A phenylalanine on a helix, with leucine, isoleucine and several acidic residues for company, marks the site that this nanobody addresses on its target, an addiction module antidote protein of the HigA family. Every structure and outcome here is computed, and none rests on a binding measurement.

Target sequence: MKQATRKPTTVGDILLYEYLEPLELKINELAEILHVHRNTVSALVNNNRKLTMDMAYRLAKAFDTSVDFWINLQTAVDLWEVENDMRVQEELSRINTAEKFISQRNLNKKAA

Starting nanobody: QVQLQESGGGLVQPGGSLRLSCAASGFDIIYVYMSWVRQAPGEGREWVSTISPGENTTYYADSVKGRFTIARDNVKNTLYLLMDSLKSDDTAVYYCARGAFGYRLIIYWGQGTQVTVSS

A model of the two together, with the target as the first chain:
Amino acid sequence: MKQATRKPTTVGDILLYEYLEPLELKINELAEILHVHRNTVSALVNNNRKLTMDMAYRLAKAFDTSVDFWINLQTAVDLWEVENDMRVQEELSRINTAEKFISQRNLNKKAA
Amino acid sequence: QVQLQESGGGLVQPGGSLRLSCAASGFDIIYVYMSWVRQAPGEGREWVSTISPGENTTYYADSVKGRFTIARDNVKNTLYLLMDSLKSDDTAVYYCARGAFGYRLIIYWGQGTQVTVSS
Repeated sequence: MKQATRKPTTVGDILLYEYLEPLELKINELAEILHVHRNTVSALVNNNRKLTMDMAYRLAKAFDTSVDFWINLQTAVDLWEVENDMRVQEELSRINTAEKFISQRNLNKKAA
Repeated sequence: QVQLQESGGGLVQPGGSLRLSCAASGFDIIYVYMSWVRQAPGEGREWVSTISPGENTTYYADSVKGRFTIARDNVKNTLYLLMDSLKSDDTAVYYCARGAFGYRLIIYWGQGTQVTVSS
């Protein structure tokens, strides 16, 4: 998987600027189409909440896209956030391979 | 402001090849359905090809399958139609289109580029 060097465009921004605005579709109208509360759509559009699998399926149905389109958009943002969070990267650097663990475990069994 | 600008048309002999380009501005083509549609003299508009948002799933009219290839360059924000084995029946104005719901709702059209195939 290729790592993005700058923050990818969010699902909320794409939904607003590439779908809602060009189709002249309001947040409350999309909520009606999706059978969800207006706040669910608003939170996604305003980047206050991440895309869920449930919403990905609803958006794919409503806009006649693949589900993967929406999931991959959110995945790109999520990957970027992990790769650019120094505290998380430091924590990950302390994880050893399972191979290293197994090798040490086998040496301990032999010494016993 | 949304603009679609086609180029690359011209006069070509049967069996020849052309590459059409469509430079898009005002939106990123990777996020929406993009299509090529053509209109022959005295005819209605005919769908030619579509590429899906995000993924490179491509669709072709039966009349062009195996001869035409739709592609995009996301860095240049440009849609392409690679046309091989051209026939006189391919003579038309070719339009780049931004759509919704596949190609069933066209939101924006380009100005078109003329392709003429004649001996």

Numbering runs sequentially along each chain and follows no antibody scheme. The phenylalanine is the target's Phe69. In the starting model, the binder's Tyr31 and Pro53 lie against it, Arg98 and Arg104 form salt bridges with target Glu18 and Asp64 respectively, and Phe101 rests on target Phe63 and Asp64. All changes are in the binder. Each mutant is made from and compared with the working design, meaning the best so far, which at first is the starting nanobody.

Changing proline 53 to methionine in CDR2 is predicted to impair binding severely. The proline sits against target Phe69, whereas the mutant cannot be placed reliably on the target. A long, flexible side chain may be a poor substitute for a compact ring that also restrains the loop.

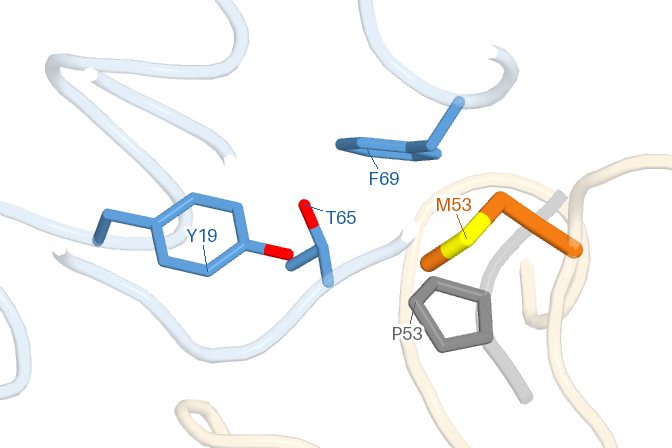
Proline 53 to methionine near target Tyr19, Thr65 and Phe69, with the old side chain in gray, the new one in orange and target residues in blue. Dashes in these pictures mark polar contacts in a single prediction; some don't hold up in repeat predictions, and the text doesn't count them.

With tyrosine 31 to isoleucine in CDR1, the mutant ranks far lower. The tyrosine spans target Ile14, Glu18, Phe69 and Leu73, and its backbone hydrogen-bonds to target Tyr19. No dependable binding mode emerges with isoleucine, which is hydrophobic but probably too small to cover the same surface.

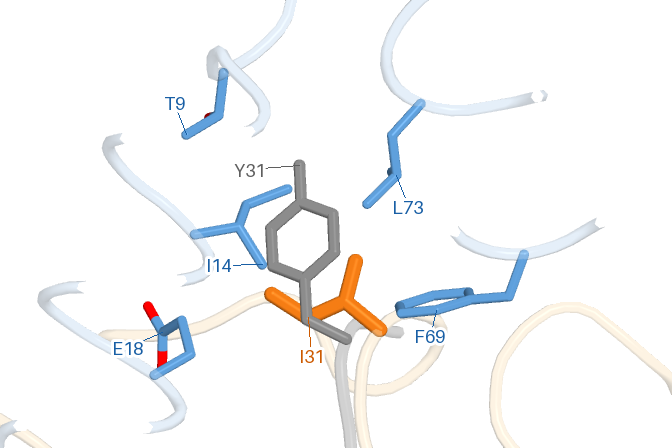
Tyrosine 31 to isoleucine, with target Ile14, Glu18, Phe69 and Leu73.

Phenylalanine 101 to histidine, in CDR3, greatly reduces predicted binding. The original ring lies on target Phe63 and Asp64, and the mutant's position is uncertain. Histidine keeps a flat ring but is smaller and more polar, which suggests that this spot prefers a hydrophobic partner.

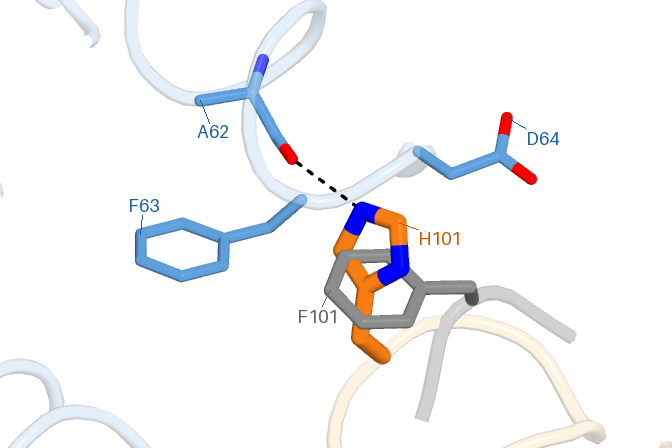
Phenylalanine 101 to histidine beside target Ala62, Phe63 and Asp64.

The CDR1 mutant with tyrosine 33 to leucine ranks much lower. Tyr33 hydrogen-bonds to the backbone of target Asp64, while leucine yields no trustworthy complex. The hydroxyl and the aromatic ring disappear together, so this mutant alone cannot say which matters.

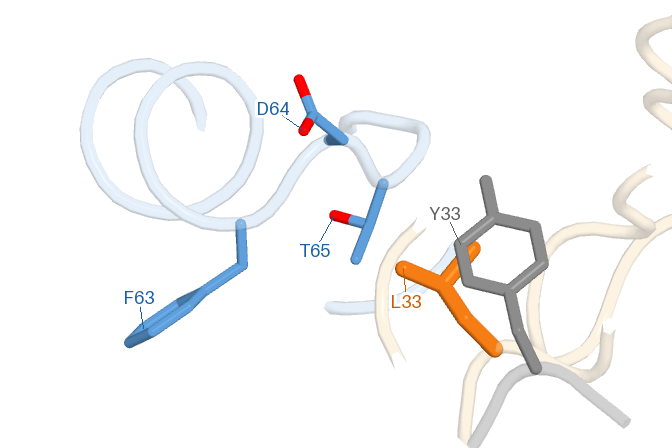
Tyrosine 33 to leucine, with target Phe63, Asp64 and Thr65.

At the base of CDR3, arginine 98 to asparagine is predicted to impair binding heavily. The arginine pairs with the charge of target Glu18, hydrogen-bonds to its backbone and leans on target Pro22. Short, neutral asparagine cannot make the salt bridge, a likely reason why the mutant has no well-defined placement.

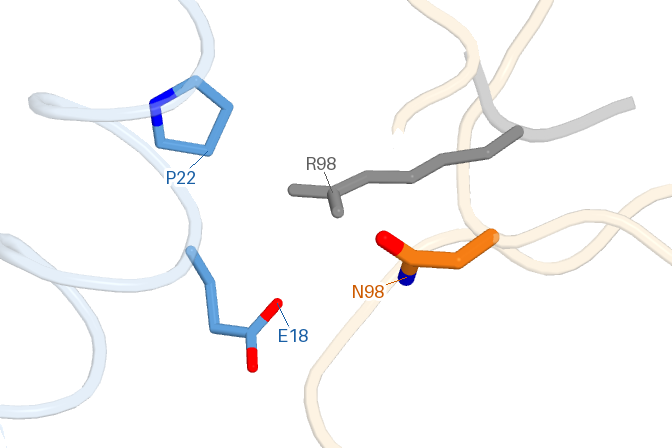
Arginine 98 to asparagine near target Glu18 and Pro22.

After phenylalanine 27 to aspartate in CDR1, predicted binding is sharply reduced. Phe27 only grazes target Glu18, so lost contact hardly explains why the complex becomes uncertain. The ring may support the loop's fold, or the new negative charge may be unwelcome near the glutamate.

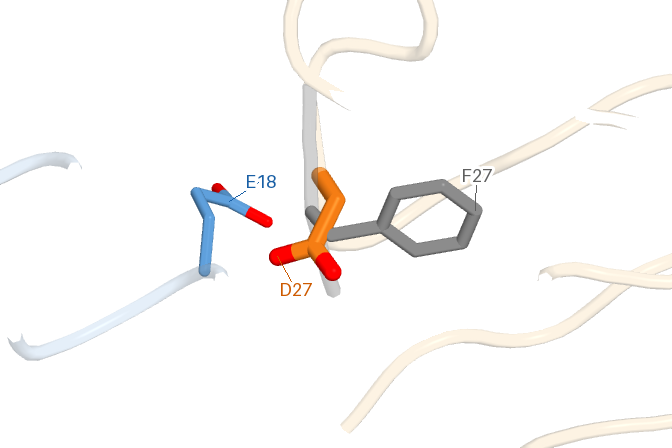
Phenylalanine 27 to aspartate, with target Glu18.

Two CDR1 changes together, aspartate 28 to lysine and tyrosine 33 to phenylalanine, are predicted to improve binding. Position 28 brushes target Glu18 both before and after, but its charge now complements the glutamate. Phe33 gives up the hydrogen bond and lies against target Asp64 and Thr65, which, set beside the leucine result, suggests that the ring matters more than the hydroxyl. The gain cannot be assigned to either change alone, and both enter the working design.

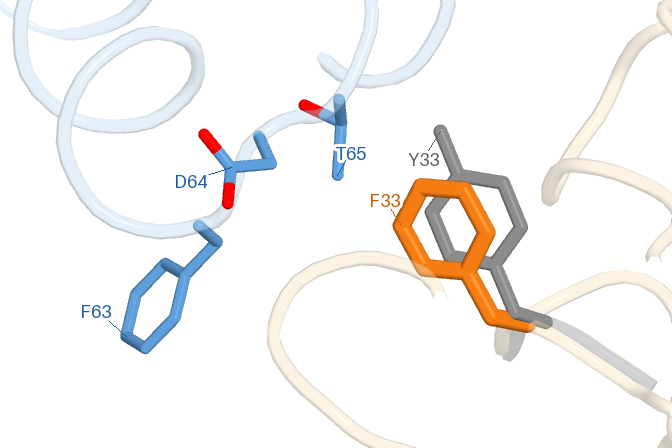
Tyrosine 33 to phenylalanine beside target Phe63, Asp64 and Thr65.

Isoleucine 107 to leucine, in CDR3, gives a mutant that ranks higher, and the change is kept. Isoleucine contacts target Pro22 and Leu23, while leucine settles on Leu23 alone. The different branching may fit this helix more comfortably, but the contacts themselves do not explain the gain.

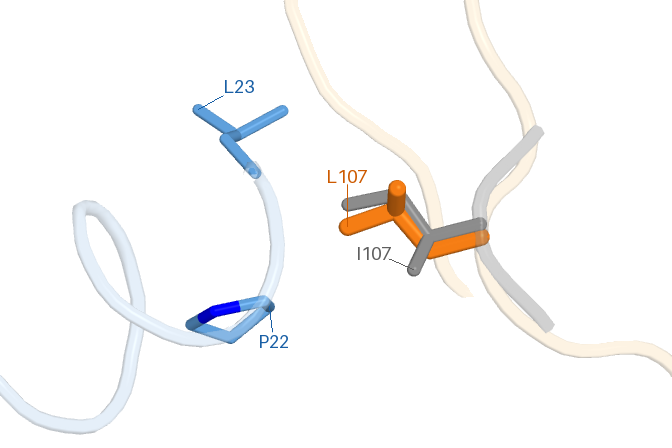
Isoleucine 107 to leucine, with target Pro22 and Leu23.

With glycine 99 to threonine in CDR3, predicted binding is improved. Neither residue makes lasting contact with the target, so the effect is presumably indirect. Threonine allows fewer backbone conformations and may steady the loop between the binder's Arg98 and Phe101. Thr99 joins Lys28, Phe33 and Leu107 in the working design.

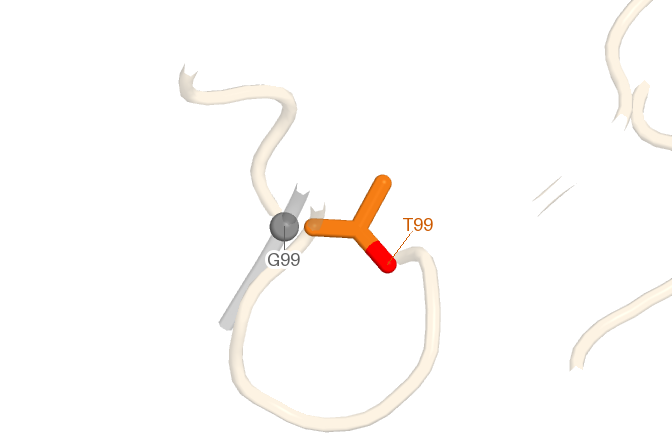
Glycine 99 to threonine, with no target residue near enough to draw.

Changing phenylalanine 101 to threonine makes the design rank far lower. In the working design, this ring reaches both Leu23 and Phe63 of the target, while threonine retains only Phe63. As with histidine, the likely shortfall is in broad nonpolar surface.

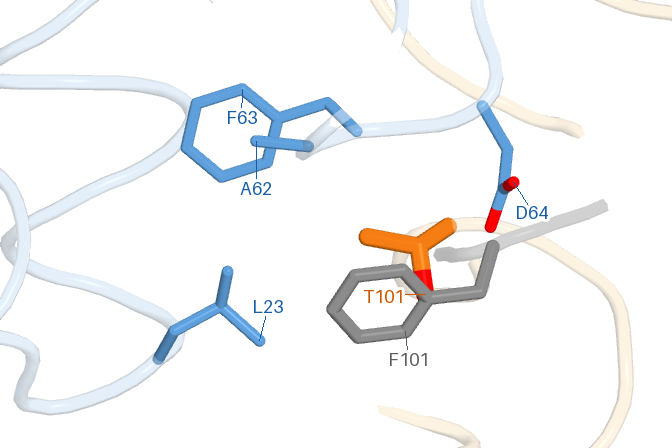
Phenylalanine 101 to threonine among target Leu23, Ala62, Phe63 and Asp64.

In CDR1, valine 32 to alanine is predicted to impair binding greatly. Valine makes only light contact with target Glu18 and Tyr19, and alanine keeps the touch on Glu18. That small loss seems insufficient as an explanation, and valine may also help to position its binder neighbours Tyr31 and Phe33.

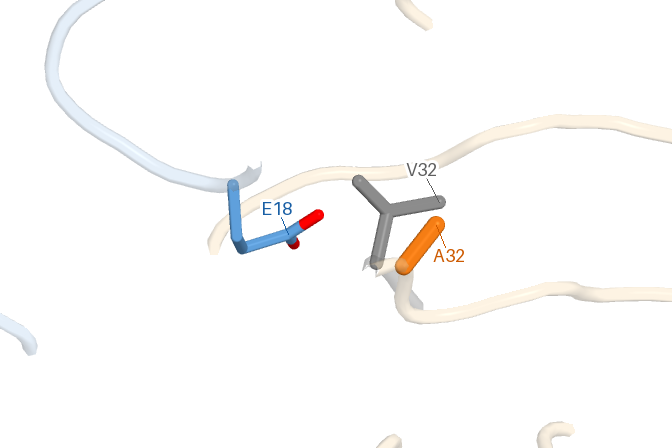
Valine 32 to alanine near target Glu18, with the old binder laid onto the new pose.

The mutant combining isoleucine 30 to glutamate in CDR1 with leucine 107 to valine ranks lower. Before and after, position 30 skims target Phe69, and position 107, by now only loosely engaged, skims target Pro22 and Leu23. A charge beside the phenyl ring or a shorter side chain at 107 could be responsible, but the contacts do not distinguish them.

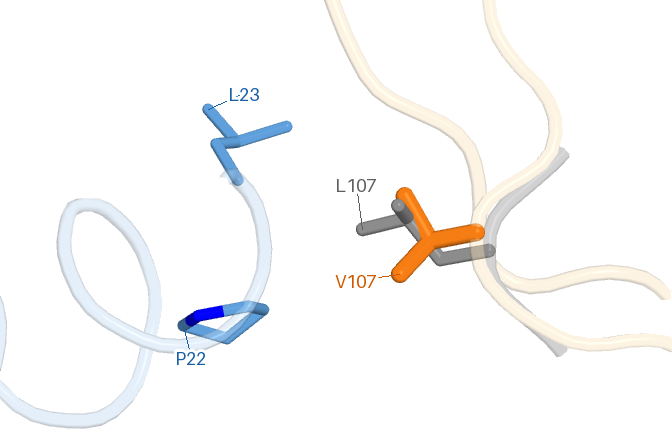
Leucine 107 to valine, with target Pro22 and Leu23.

Pairing tyrosine 31 to arginine with phenylalanine 101 to threonine strongly reduces predicted binding. The working design sets Tyr31 on target Ile14 and Leu73, and Phe101 on target Leu23 and Phe63. Without these rings, no credible complex appears. Arginine probably suits a hydrophobic patch poorly, but Thr101 is damaging by itself, so the arginine's share is unknown.

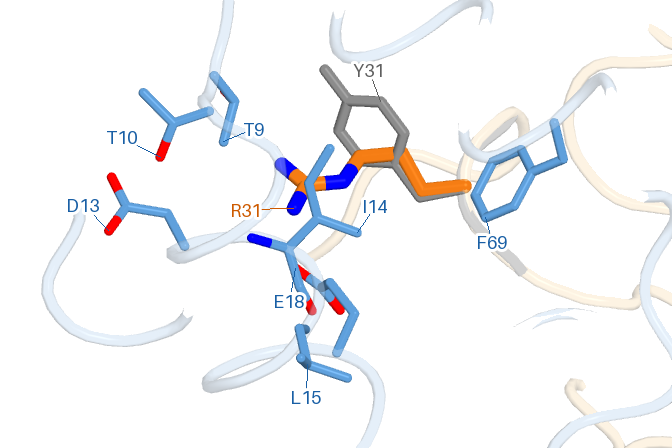
Tyrosine 31 to arginine, with the mutant laid onto the earlier design's pose near target Ile14, Glu18 and Phe69.

Leucine 105 to isoleucine, in CDR3, leaves predicted binding essentially unchanged. A faint contact with target Leu23 disappears, while the binder's Leu107 comes to rest on target Pro22. This looks like a peripheral position that accepts either isomer, and the working design keeps Leu105.

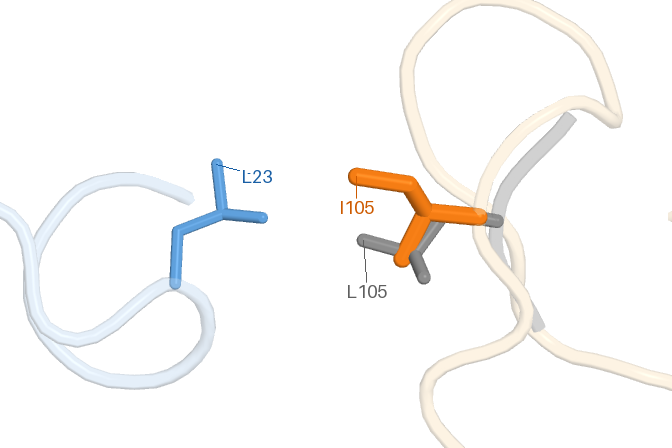
Leucine 105 to isoleucine beside target Leu23.

Together, isoleucine 30 to valine and proline 53 to threonine are predicted to impair binding. Position 30 stays at the edge of target Phe69. Thr53 still meets Phe69 but lacks the proline's contact with target Thr65, and the binder's Leu107 gains contact with target Leu23. A preference for proline would agree with the methionine result, although the valine may contribute too.

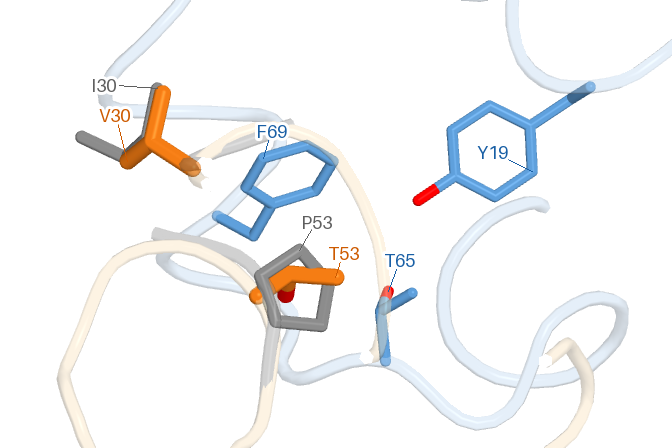
Proline 53 to threonine and isoleucine 30 to valine, with target Tyr19, Thr65 and Phe69.

A mutant carrying valine 32 to phenylalanine and phenylalanine 33 to tyrosine ranks far lower. In the working design, Val32 lightly touches target Glu18 and Tyr19, and Phe33 lies on target Asp64 and Thr65. The mutant has no reliable orientation. Since the starting design accommodates Tyr33, crowding at 32 is the likelier cause, though it is not tested alone.

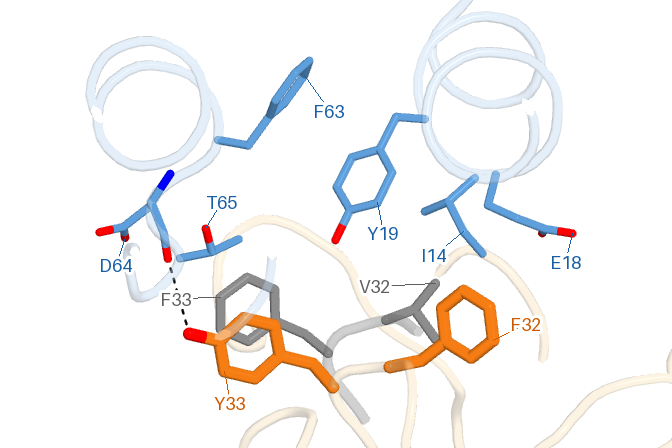
Phenylalanine 33 to tyrosine and valine 32 to phenylalanine near target Glu18, Tyr19, Asp64 and Thr65.

When lysine 28 to aspartate accompanies threonine 99 to leucine, predicted binding is much reduced. Lys28 has no persistent target contact at this stage, whereas Asp28 just reaches the like-charged target Glu18. Position 99 stays off the target, and the binder's Pro53 loses contact with target Thr65. Charge repulsion, a loop disturbed by the larger leucine, or both could account for the drop.

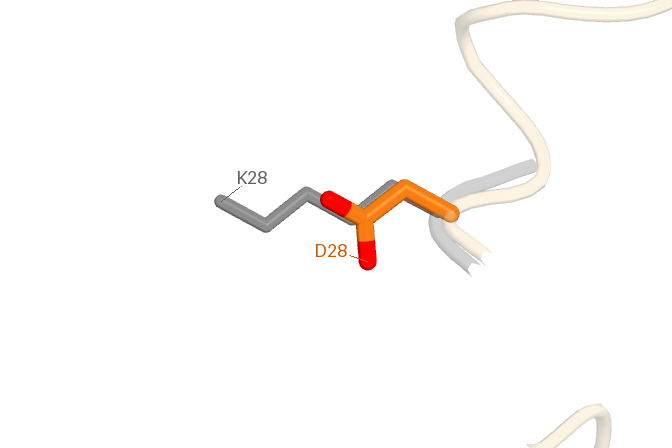
Lysine 28 to aspartate, with no target residue close enough to show.

With phenylalanine 33 to tyrosine and, in CDR3, tyrosine 103 to proline, the mutant ranks about the same and is not adopted. Tyr33 trades packing against target Asp64 and Thr65 for the hydrogen bond to the Asp64 backbone, and neither residue at 103 holds a target contact. Either aromatic ring appears to serve at 33, unless the two changes offset each other.

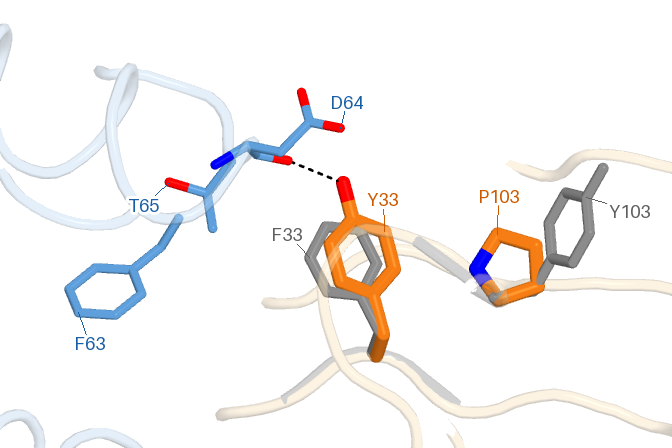
Phenylalanine 33 to tyrosine and tyrosine 103 to proline, with target Phe63, Asp64 and Thr65.

Isoleucine 30 to glutamate, combined with glycine 54 to phenylalanine in CDR2, is predicted to impair binding. Where glycine scarcely meets target Phe69, the new ring covers target Phe69, Asn72 and Leu73. However, Glu30 loses the isoleucine's light touch on Phe69, and the binder's Pro53 no longer rests on target Thr65. The added bulk may shift CDR2, or the cost may come from Glu30, which also appears in an earlier lower-ranking mutant.

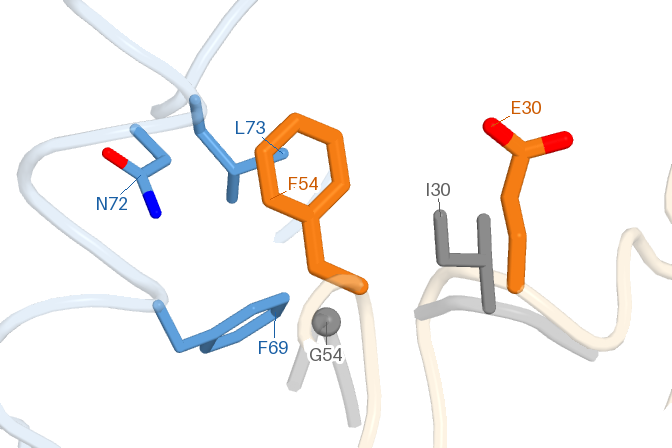
Glycine 54 to phenylalanine and isoleucine 30 to glutamate near target Phe69, Asn72 and Leu73.

The best design overall carries aspartate 28 to lysine, tyrosine 33 to phenylalanine, glycine 99 to threonine and isoleucine 107 to leucine. It ranks far higher than the start, and its interface is predicted with confidence.

Final nanobody: QVQLQESGGGLVQPGGSLRLSCAASGFKIIYVFMSWVRQAPGEGREWVSTISPGENTTYYADSVKGRFTIARDNVKNTLYLLMDSLKSDDTAVYYCARTAFGYRLILYWGQGTQVTVSS

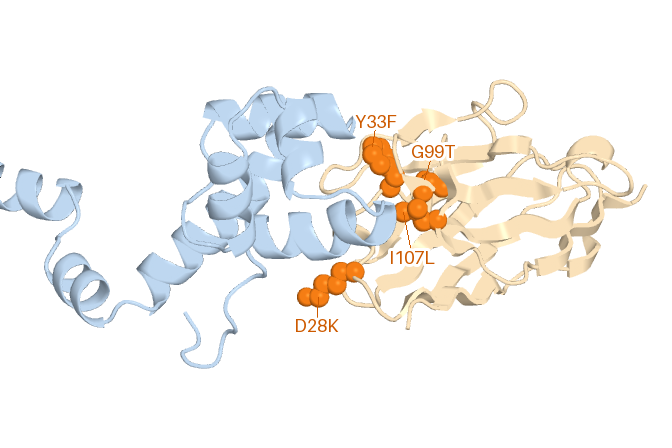
The whole final complex, with the target in pale blue, the binder in pale orange and the side chains that differ from the start as orange spheres.

For this target, the predictions favor aromatic rings on the hydrophobic patches and positive charges facing the acidic residues. The binder's Tyr31 covers target Ile14 and Leu73 and makes a backbone hydrogen bond to Tyr19, while its Phe101 spans target Leu23 and Phe63. Phenylalanine or tyrosine at 33 meets the target loop around Asp64, and a compact proline at 53 fits against target Thr65 and Phe69. Arg98 supplies the salt bridge to target Glu18, and Arg104, which is never varied, the one to target Asp64. The binder's Glu55, also untested, hydrogen-bonds to target Ser66 but sits near the like charge of Asp68.

Around these contacts, the predictions favor a binder with Phe27, Val32 and Thr99, which probably shape the loops, along with Leu107 at the rim. Lysine is favored over aspartate at 28, though only on the evidence of paired changes. The predictions argue against smaller or more polar replacements for the rings at 31 and 101, leucine at 33, a short neutral residue at 98 and, more tentatively, acidic side chains in CDR1.